The starting design was a 63-residue, three-helix minibinder that lay against a largely helical patch of the putative pre-16S rRNA nuclease from Wolbachia pipientis wMel.

Target sequence: MLHRNPDEFLKSIPKDKRIMCLDMGEKQIGIAFSDKTQLIATAHSIYHRKNMSKDLGYLHRIFKENESGSMVIGLPLKMDEQETKWCKTIIQFANKIIKKYKVNIYLQDESFSTSIATHTLKITGISITKSKKIDDKISACIILQRTLDKINTIK

Starting binder: SRKKAQEFVKKSIKAFKILKKQGVSKADLAYAYYKALEEFKKKYKDPDIEKIFEEEFYKVLRQ

Structure prediction before any mutation:
């Protein structure tokens, strides 16, 4: 089942399973997992894409190996929330996972959280890298943590 | 130097604790941490202190 509503996704999540997150790129996929209590996200790895069949098989294998029960995929909407061609490609990929593996997937919007995070960094006074580019597995971690923050507020 | 690396971590963790008490979300704290970690790696290249930084940060998130 593909979810855009966090309440619906929360109802679909198996208890005591990790949540796997993907930051989808054209050439590579950033991967993160939650803990089994579904409170904390950690970055895991970067998978270098091959083809559709191999990509789906690899992702399902590590999903199972990490005792995952559900999935989050980042959806990079524009500020006006209009879908791009890339977002449609991500949705199609998600639907292939659902069709083949019957995994519930939440699409986490990315468009509005970047501004808040940048502002938070500036007010801390911590010496930080000024570039906004971050590693794909770290991006997956932050995407997942945003979803975890949402669903744990509902609980 | 390792002393400066330890000071960077100590200062950073203190700031993250303050921000958490002020209600900053775990996702925003994580973003801040990874940006600080990137800067840490550029300046110090100290894997031992890097591991301590990660451990201390995740203690902050779990509290």
């Amino acid at each position: 089942m593909l979810h855009r509503n966090p309440d619906e996704f929360l109802k679909s999540i198996p208890k005591d399973k990790r949540i796997m997150c993907l930051d989808m790129g054209e050439k590579q996929i950033g991967i993160a997992f939650s803990d089994k209590t579904q409170l904390i996200a950690t970055a895991h790895s970067i998978y270098h894409r091959k083809n559709m069949s191999k990509d789906l098989g690899y992702l399902h294998r590590i999903f199972k190996e990490n005792e995952s029960g559900s999935m989050v995929i980042g959806l990079p909407l524009k500020m006006d929330e209009q879908e791009t061609k890339w977002c449609k490609t991500i949705i199609q990929f998600a639907n292939k996972i659902i069709k083949k593996y019957k995994v519930n997937i939440y699409l986490q919007d990315e468009s509005f959280s970047t501004s808040i995070a940048t502002h938070t960094l500036k007010i801390t006074g911590i010496s930080i890298t000024k570039s906004k580019k971050i590693d794909d597995k770290i991006s997956a971690c932050i995407i997942l943590q945003r979803t975890l923050d949402k669903i744990n507020t509902i609980k | 130097s390792r002393k400066k690396a330890q000071e960077f971590v100590k200062k950073s963790i203190k700031a993250f604790k303050i921000l958490k008490k002020q209600g900053v979300s775990k996702a925003d704290l994580a973003y801040a941490y990874y940006k600080a970690l990137e800067e840490f790696k550029k300046k110090y290249k100290d894997p031992d202190i890097e591991k301590i930084f990660e451990e201390e940060f995740y203690k902050v998130l779990r509290q």

Binder helix 2 supplied most of the interface, reaching from target Q145 and D149, across I142, I138 and L121, to the target's S127–T129 loop. In binder helix 1, L19 rested on target T120, while Y58, L61 and R62 in helix 3 gathered around target I40.

All structures and changes in binding described here were computed, not measured. Each variant was built on the best design so far, the template, and its mutations were kept only if it became the new template.

## Variant 1: F8I, E38Q, E39Q

Binder F8 grazed target S127, E38 lay against target T129, and E39 against target S127 and I128. Adding F8I, E38Q and E39Q was predicted to make binding far weaker. I8 and Q39 met target I126, and Q39 hydrogen-bonded to target T129, but binder K35 lost its hold on target T129 and S131. Removing two negative charges beside a lysine-rich loop may have hurt, though so might losing the aromatic ring.

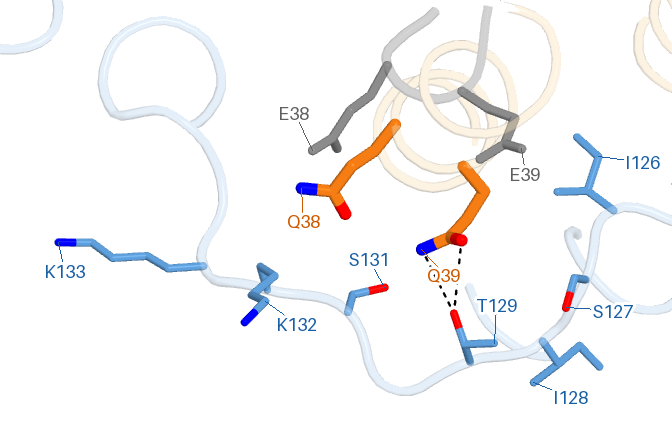
E38Q and E39Q beside target I126, T129 and K132, with old side chains gray, new ones orange and target residues blue. The close-ups each come from a single predicted structure, whose polar contacts are dashed; only those that persist from model to model count as bonds in the text.

## Variant 2: K14L, K26L

Binder K14 had no lasting target contact, while K26 leaned on target I40 and Q145. The model suggested that two leucines left affinity about where it was. L14 stayed free, and L26 kept target Q145 and formed a backbone hydrogen bond to target D149. Position 26 apparently did not need a charge.

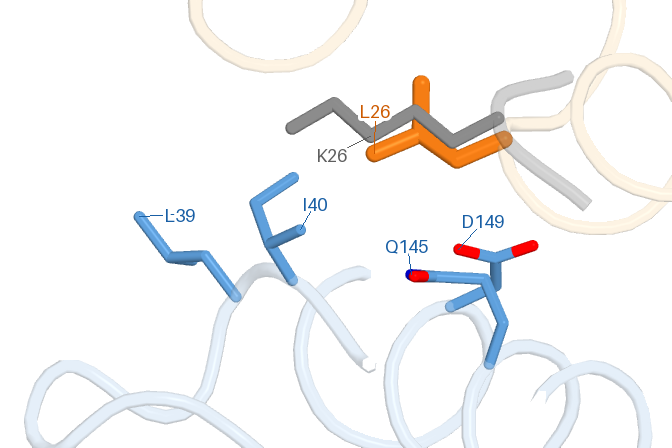
K26L with target I40, Q145 and D149.

## Variant 3: K26L, A30T, K42D

In binder helix 2, K26 touched target I40 and Q145, A30 had no steady partner, and K42 brushed target T129. With these mutations, the modelled association improved, and the variant became the template. D42 formed a salt bridge with target K132, and T30 lightly met target C141, I142 and Q145. The charge reversal plausibly suited the basic loop, but it was not tested alone.

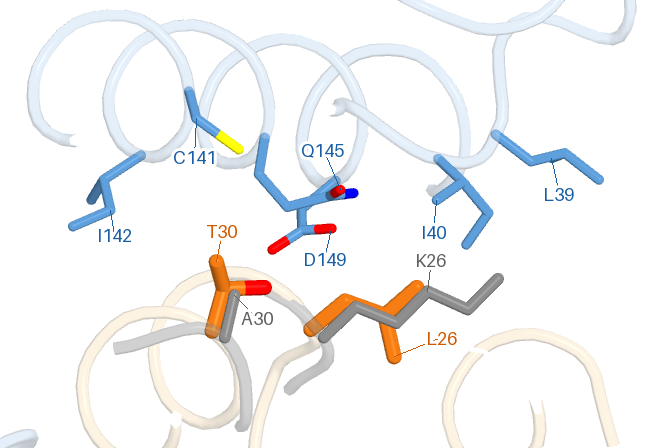
K26L and A30T with target C141, I142 and Q145.

## Variant 4: K11R, Y34F

Binder K11 made no stable contact, and Y34 sat on target I138. Adding K11R and Y34F probably weakened predicted binding. R11 just reached target T124, F34 stayed on target I138, and binder E38 gained a salt bridge to target K132. These contacts did not explain a loss.

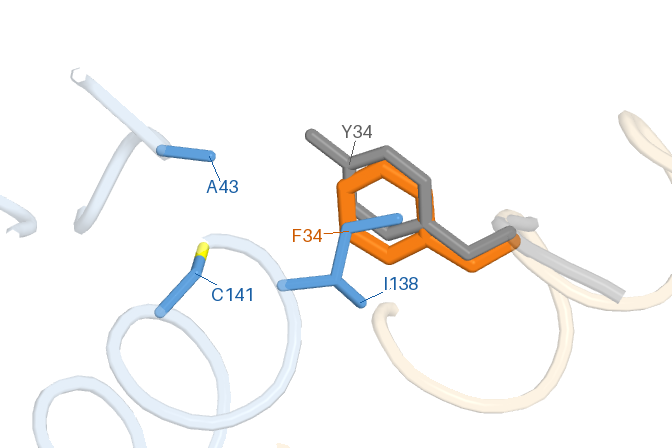
Y34F with target A43, I138 and C141.

## Variant 5: K11R, Y31V

K11R, at an unengaged position, was paired with shrinking binder Y31, whose ring lay among target A117, I134 and I142. The model put affinity near the template's. V31 met target F112 and I142, and R11 hydrogen-bonded to the backbone of target T124. A new salt bridge from binder D28 to target R146 may have helped offset the lost ring.

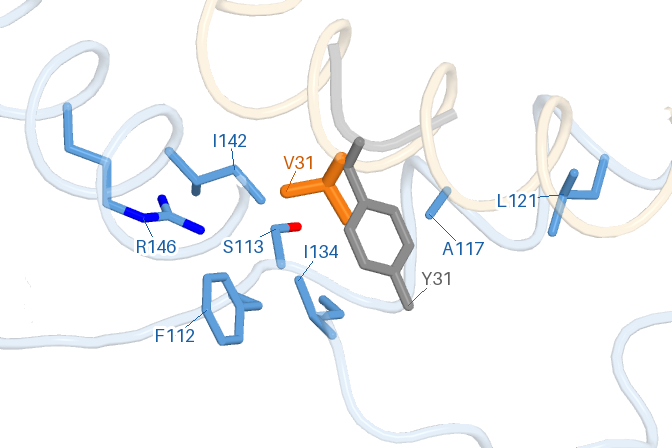
Y31V with target F112, A117, I134 and I142.

## Variant 6: L19M, E38G

Binder L19 contacted target T120 and I123, and E38 lay along target K132. With L19M and E38G, the computed association held. M19 settled on target I116 and T120, while G38 had no steady partner, suggesting that the glutamate was dispensable here.

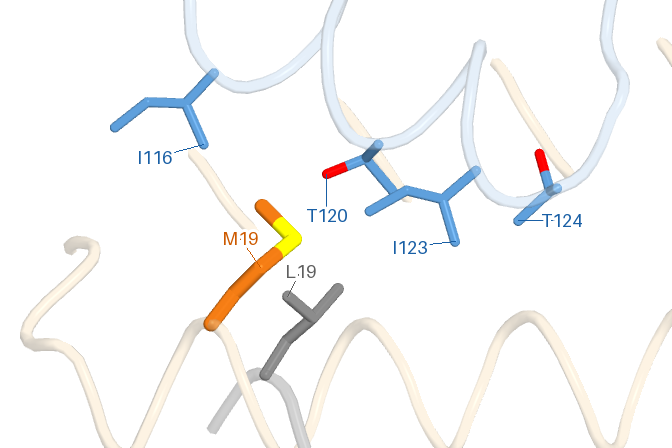
L19M with target I116, T120 and I123.

## Variant 7: S1D, E39Y

Binder S1 was free at the N-terminus, and E39 rested on target I126. Adding S1D and E39Y was predicted to weaken binding. D1 remained free and Y39 kept target I126, but binder A32 and K35 both lost target L121. The bulky ring may have disturbed how helix 2 sat in this template.

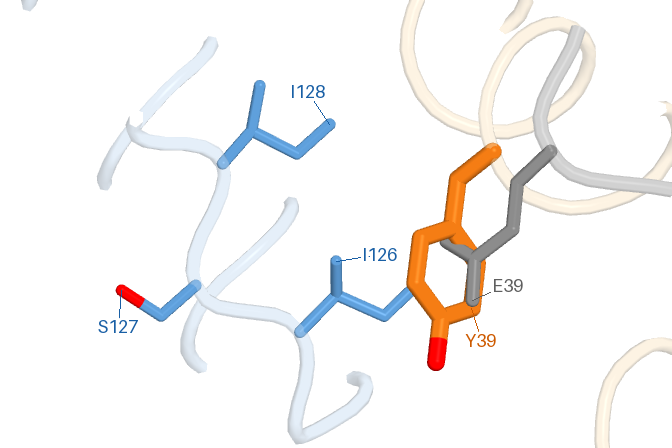
E39Y with target I126, S127 and I128.

## Variant 8: Y31F, Y34F, E38G

Binder Y31 touched target A117, I134 and I142, Y34 target I138, and E38 target K132. The model suggested that these mutations left affinity essentially unchanged. Both phenylalanines kept the tyrosines' partners, and F31 added target F112 and T114, though contacts with target L121 were lost elsewhere. Neither hydroxyl appeared necessary on this nonpolar surface.

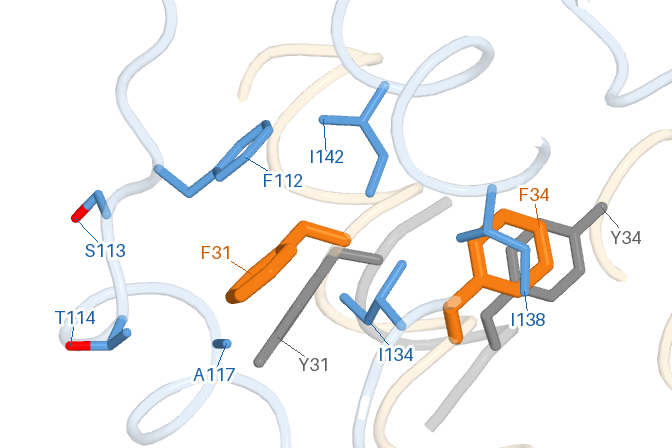
Y31F and Y34F with target F112, I134, I138 and I142.

## Variant 9: F16Q, E38D, Y58S

Binder F16 skimmed target T124, E38 touched target K132, and Y58 covered target I40 and T42. With these mutations, the predicted association deteriorated sharply. The binder could no longer be placed reliably, so no new contacts could be read. Losing the Y58 ring may have unseated helix 3, and F16Q may have loosened the binder's fold, but the effects were not separated.

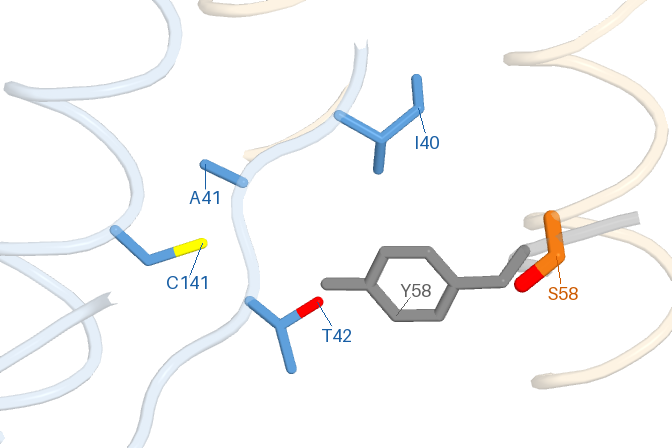
Y58S with target I40, A41 and T42.

## Variant 10: Y34F, E38G

Binder Y34 lay on target I138 and E38 on target K132. Adding Y34F and E38G made no real difference to predicted binding. F34 retained its partner and G38 only grazed the lysine, again suggesting that the hydroxyl and the acid contributed little.

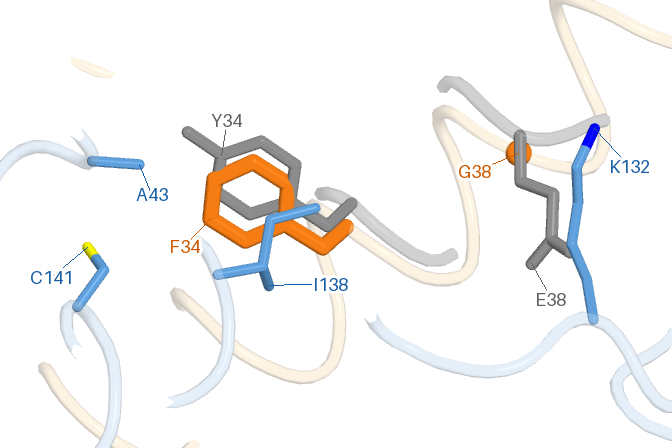
Y34F and E38G with target K132, I138 and C141.

## Variant 11: V24Q, S25P

In the loop before binder helix 2, V24 faintly touched target T120, and S25 target D149. The model suggested that V24Q and S25P left affinity slightly higher, and this variant became the template. Q24 reached target I116, while P25 stayed in light contact with target D149. The longer side chain may have added packing, or proline may have steadied the start of the helix.

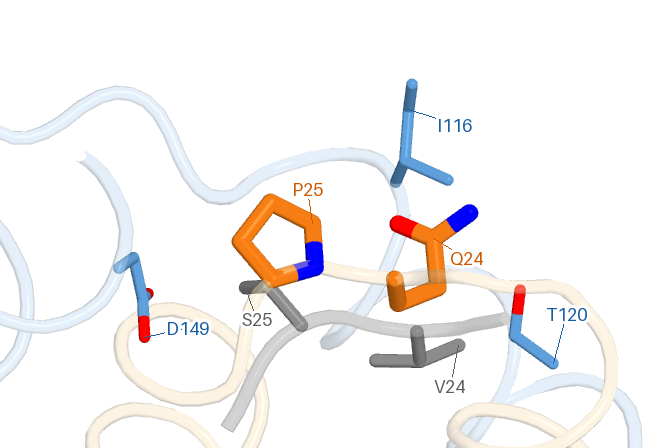
V24Q and S25P with target I116, T120 and D149.

## Variant 12: Y31F, E39Y

Binder Y31 now contacted target T118, I134 and I142, and E39 target S127. With Y31F and E39Y, the modelled association seemed to hold. The binder shifted, putting F31 on target A117, I134 and I142, and Y39 on target I126 and I128. That movement may have accommodated the tyrosine better than in variant 7.

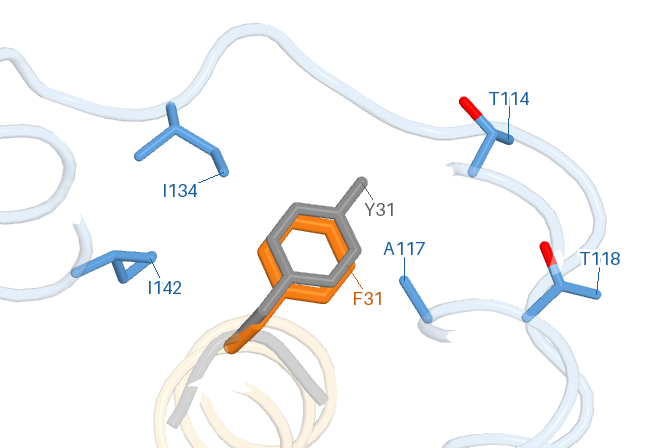
Y31F with target A117, T118, I134 and I142.

## Variant 13: K11R, Y34F

This pair returned on the newer template, where binder K11 brushed target I126 and Y34 sat on target I138. Adding it left predicted binding about the same. R11 grazed target T124 and F34 kept target I138, so the probable loss in variant 4 did not look like a general penalty.

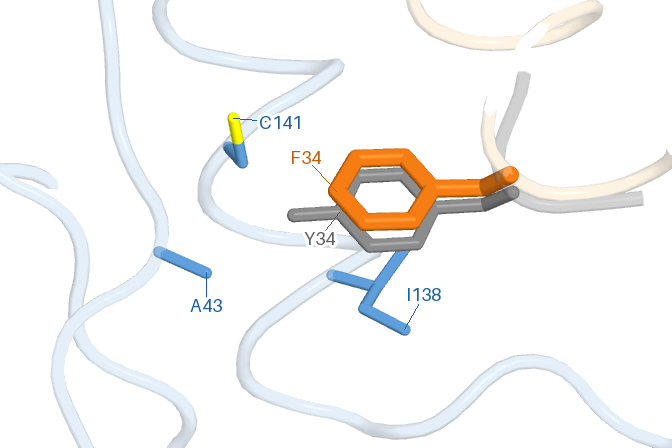
Y34F beside target A43, I138 and C141.

## Variant 14: K35M, E39L, R62Y

Binder K35 leaned on target I128 and E39 on target S127, while R62 just reached target I40. The model suggested that replacing all three left affinity much as before. In a shifted pose, M35 met target A117, T118 and L121, Y62 hydrogen-bonded to target D35, and L39 only skimmed the target loop. Gains at binder positions 35 and 62 may have been cancelled as binder L19 left target A117 and T120.

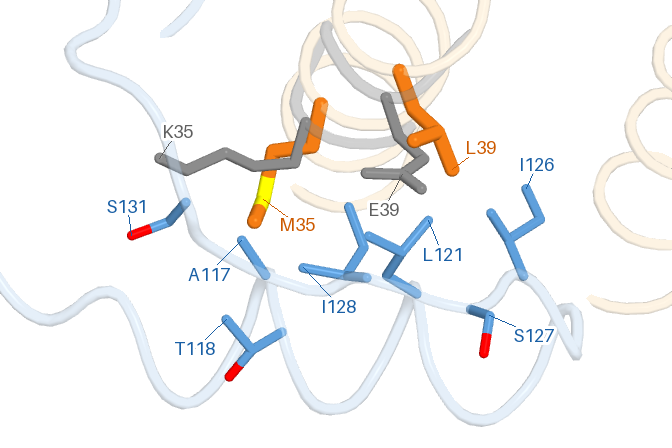
K35M and E39L with target A117, L121, S127 and I128.

## Variant 15: L26K, Y34F

Binder L26 touched target Q145 and bonded through its backbone to target D149, and Y34 lay on target I138. With lysine restored and Y34F added, the computed association held steady. Those contacts survived, and K26 regained target I40. This suggested that K26L had not driven the gain in variant 3.

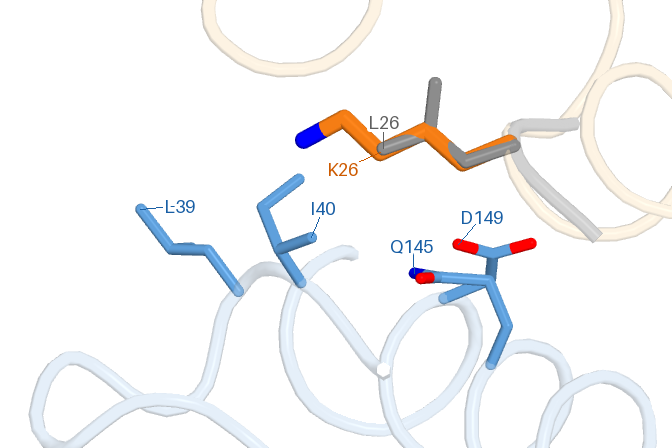
L26K with target I40, Q145 and D149.

## Variant 16: Y31E, K35L

Binder Y31 lay among target T118, I134 and I142, and K35 against target I128. Adding Y31E and K35L was predicted to leave binding about the same. E31 hydrogen-bonded to target S113, and L35 reached target L121, K132 and I134. The polar bond or the leucine's packing may have compensated for the missing ring.

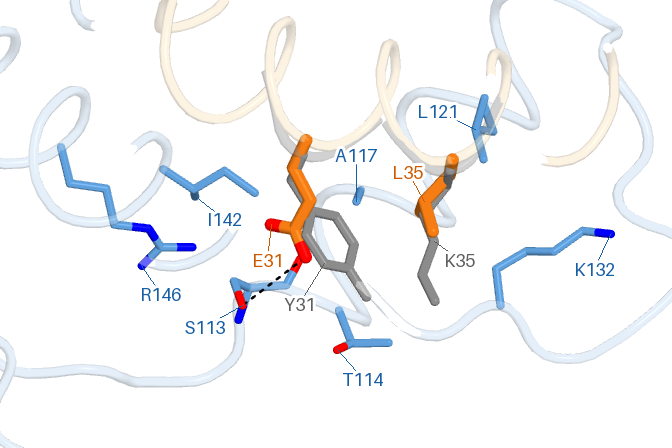
Y31E and K35L with target S113, L121, K132 and I142.

## Variant 17: A27W, R62I

Binder A27 nestled against target Q145 and R146, its backbone bonded to target D149, and R62 grazed target I40. The model suggested little change in affinity. W27 kept those contacts and extended to target F112, and I62 sat on target I40, but binder Y58 lost target T42. Extra bulk seemed to fit without a net benefit.

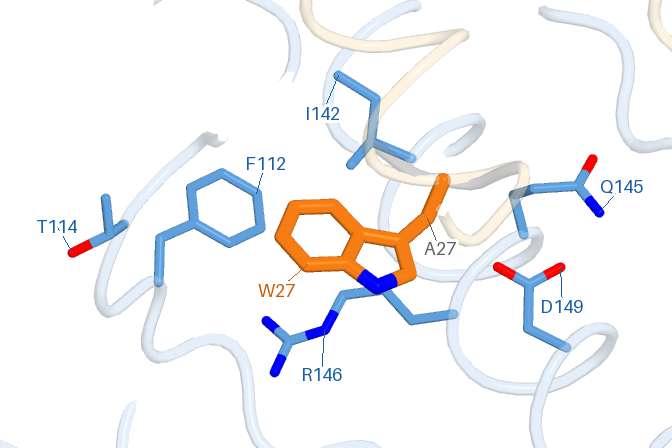
A27W with target F112, Q145, R146 and D149.

## Variant 18: L19M, Y44F

Binder L19 rested on target A117 and T120, and Y44 had no lasting partner. With L19M and Y44F, the predicted association stayed level. M19 kept the same partners and F44 remained unengaged, consistent with two conservative swaps.

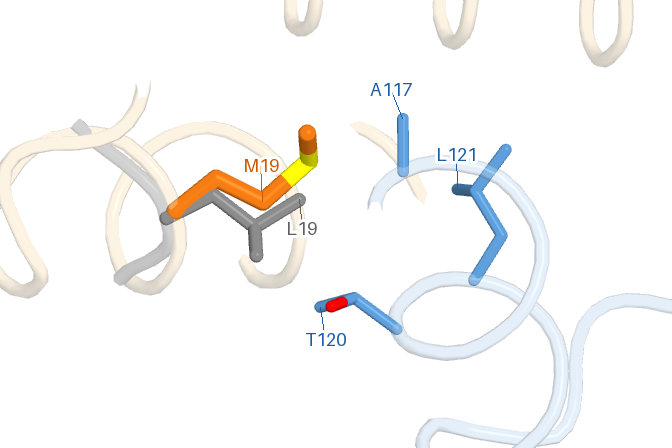
L19M with target A117, T120 and L121.

## Variant 19: Y34F, K35L

Binder Y34 contacted target I138, and K35 target I128. Adding Y34F and K35L was predicted to make binding slightly tighter, and both were kept. F34 covered target I138 and C141, while L35 fitted among target A117, L121, I128 and K132. Leucine plausibly suited this mostly nonpolar hollow better than lysine, although neither mutation was tried alone.

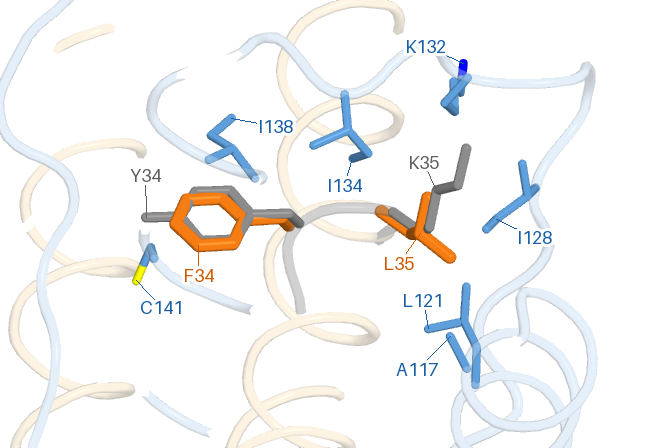
K35L and Y34F with target A117, L121, I128, I138 and C141.

## The resulting design

Variant 19 was the best design overall, with a confidently modelled interface and far better predicted binding than the start. It carried V24Q, S25P, K26L, A30T, Y34F, K35L and K42D.

Final binder: SRKKAQEFVKKSIKAFKILKKQGQPLADLTYAYFLALEEFKDKYKDPDIEKIFEEEFYKVLRQ

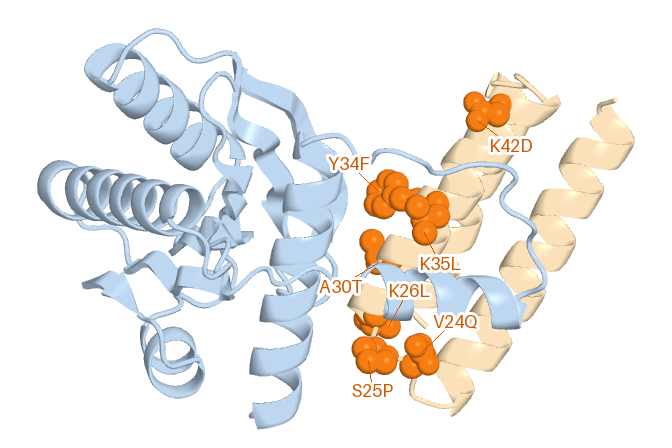
The final complex, with the target pale blue, the binder pale orange and side chains that differ from the start as orange spheres.

## What the target wanted

The predictions favored a nonpolar middle on binder helix 2: Y31 on target I134 and I142, A32 and L35 around target L121, and an aromatic ring at 34 on target I138. Position 31 was permissive, accepting phenylalanine, valine or glutamate alongside other mutations.

At one end of that helix, the backbone of binder residues 26 and 27 bonded to target D149, and their side chains seemed to matter less. Glutamine and proline just before them were slightly favored as a pair. At the other end, the best model placed acids at binder 39 and 42 against target K132, although the acids at 38 and 39 could each be replaced in some settings. Binder Y58, L61 and R62 covered target I40.

The predictions argued most strongly against two combinations: neutralizing binder E38 and E39 while replacing F8, and making binder F16 and Y58 smaller and polar alongside E38D. Simply adding bulk at binder positions 27, 39 or 62 brought no predicted gain.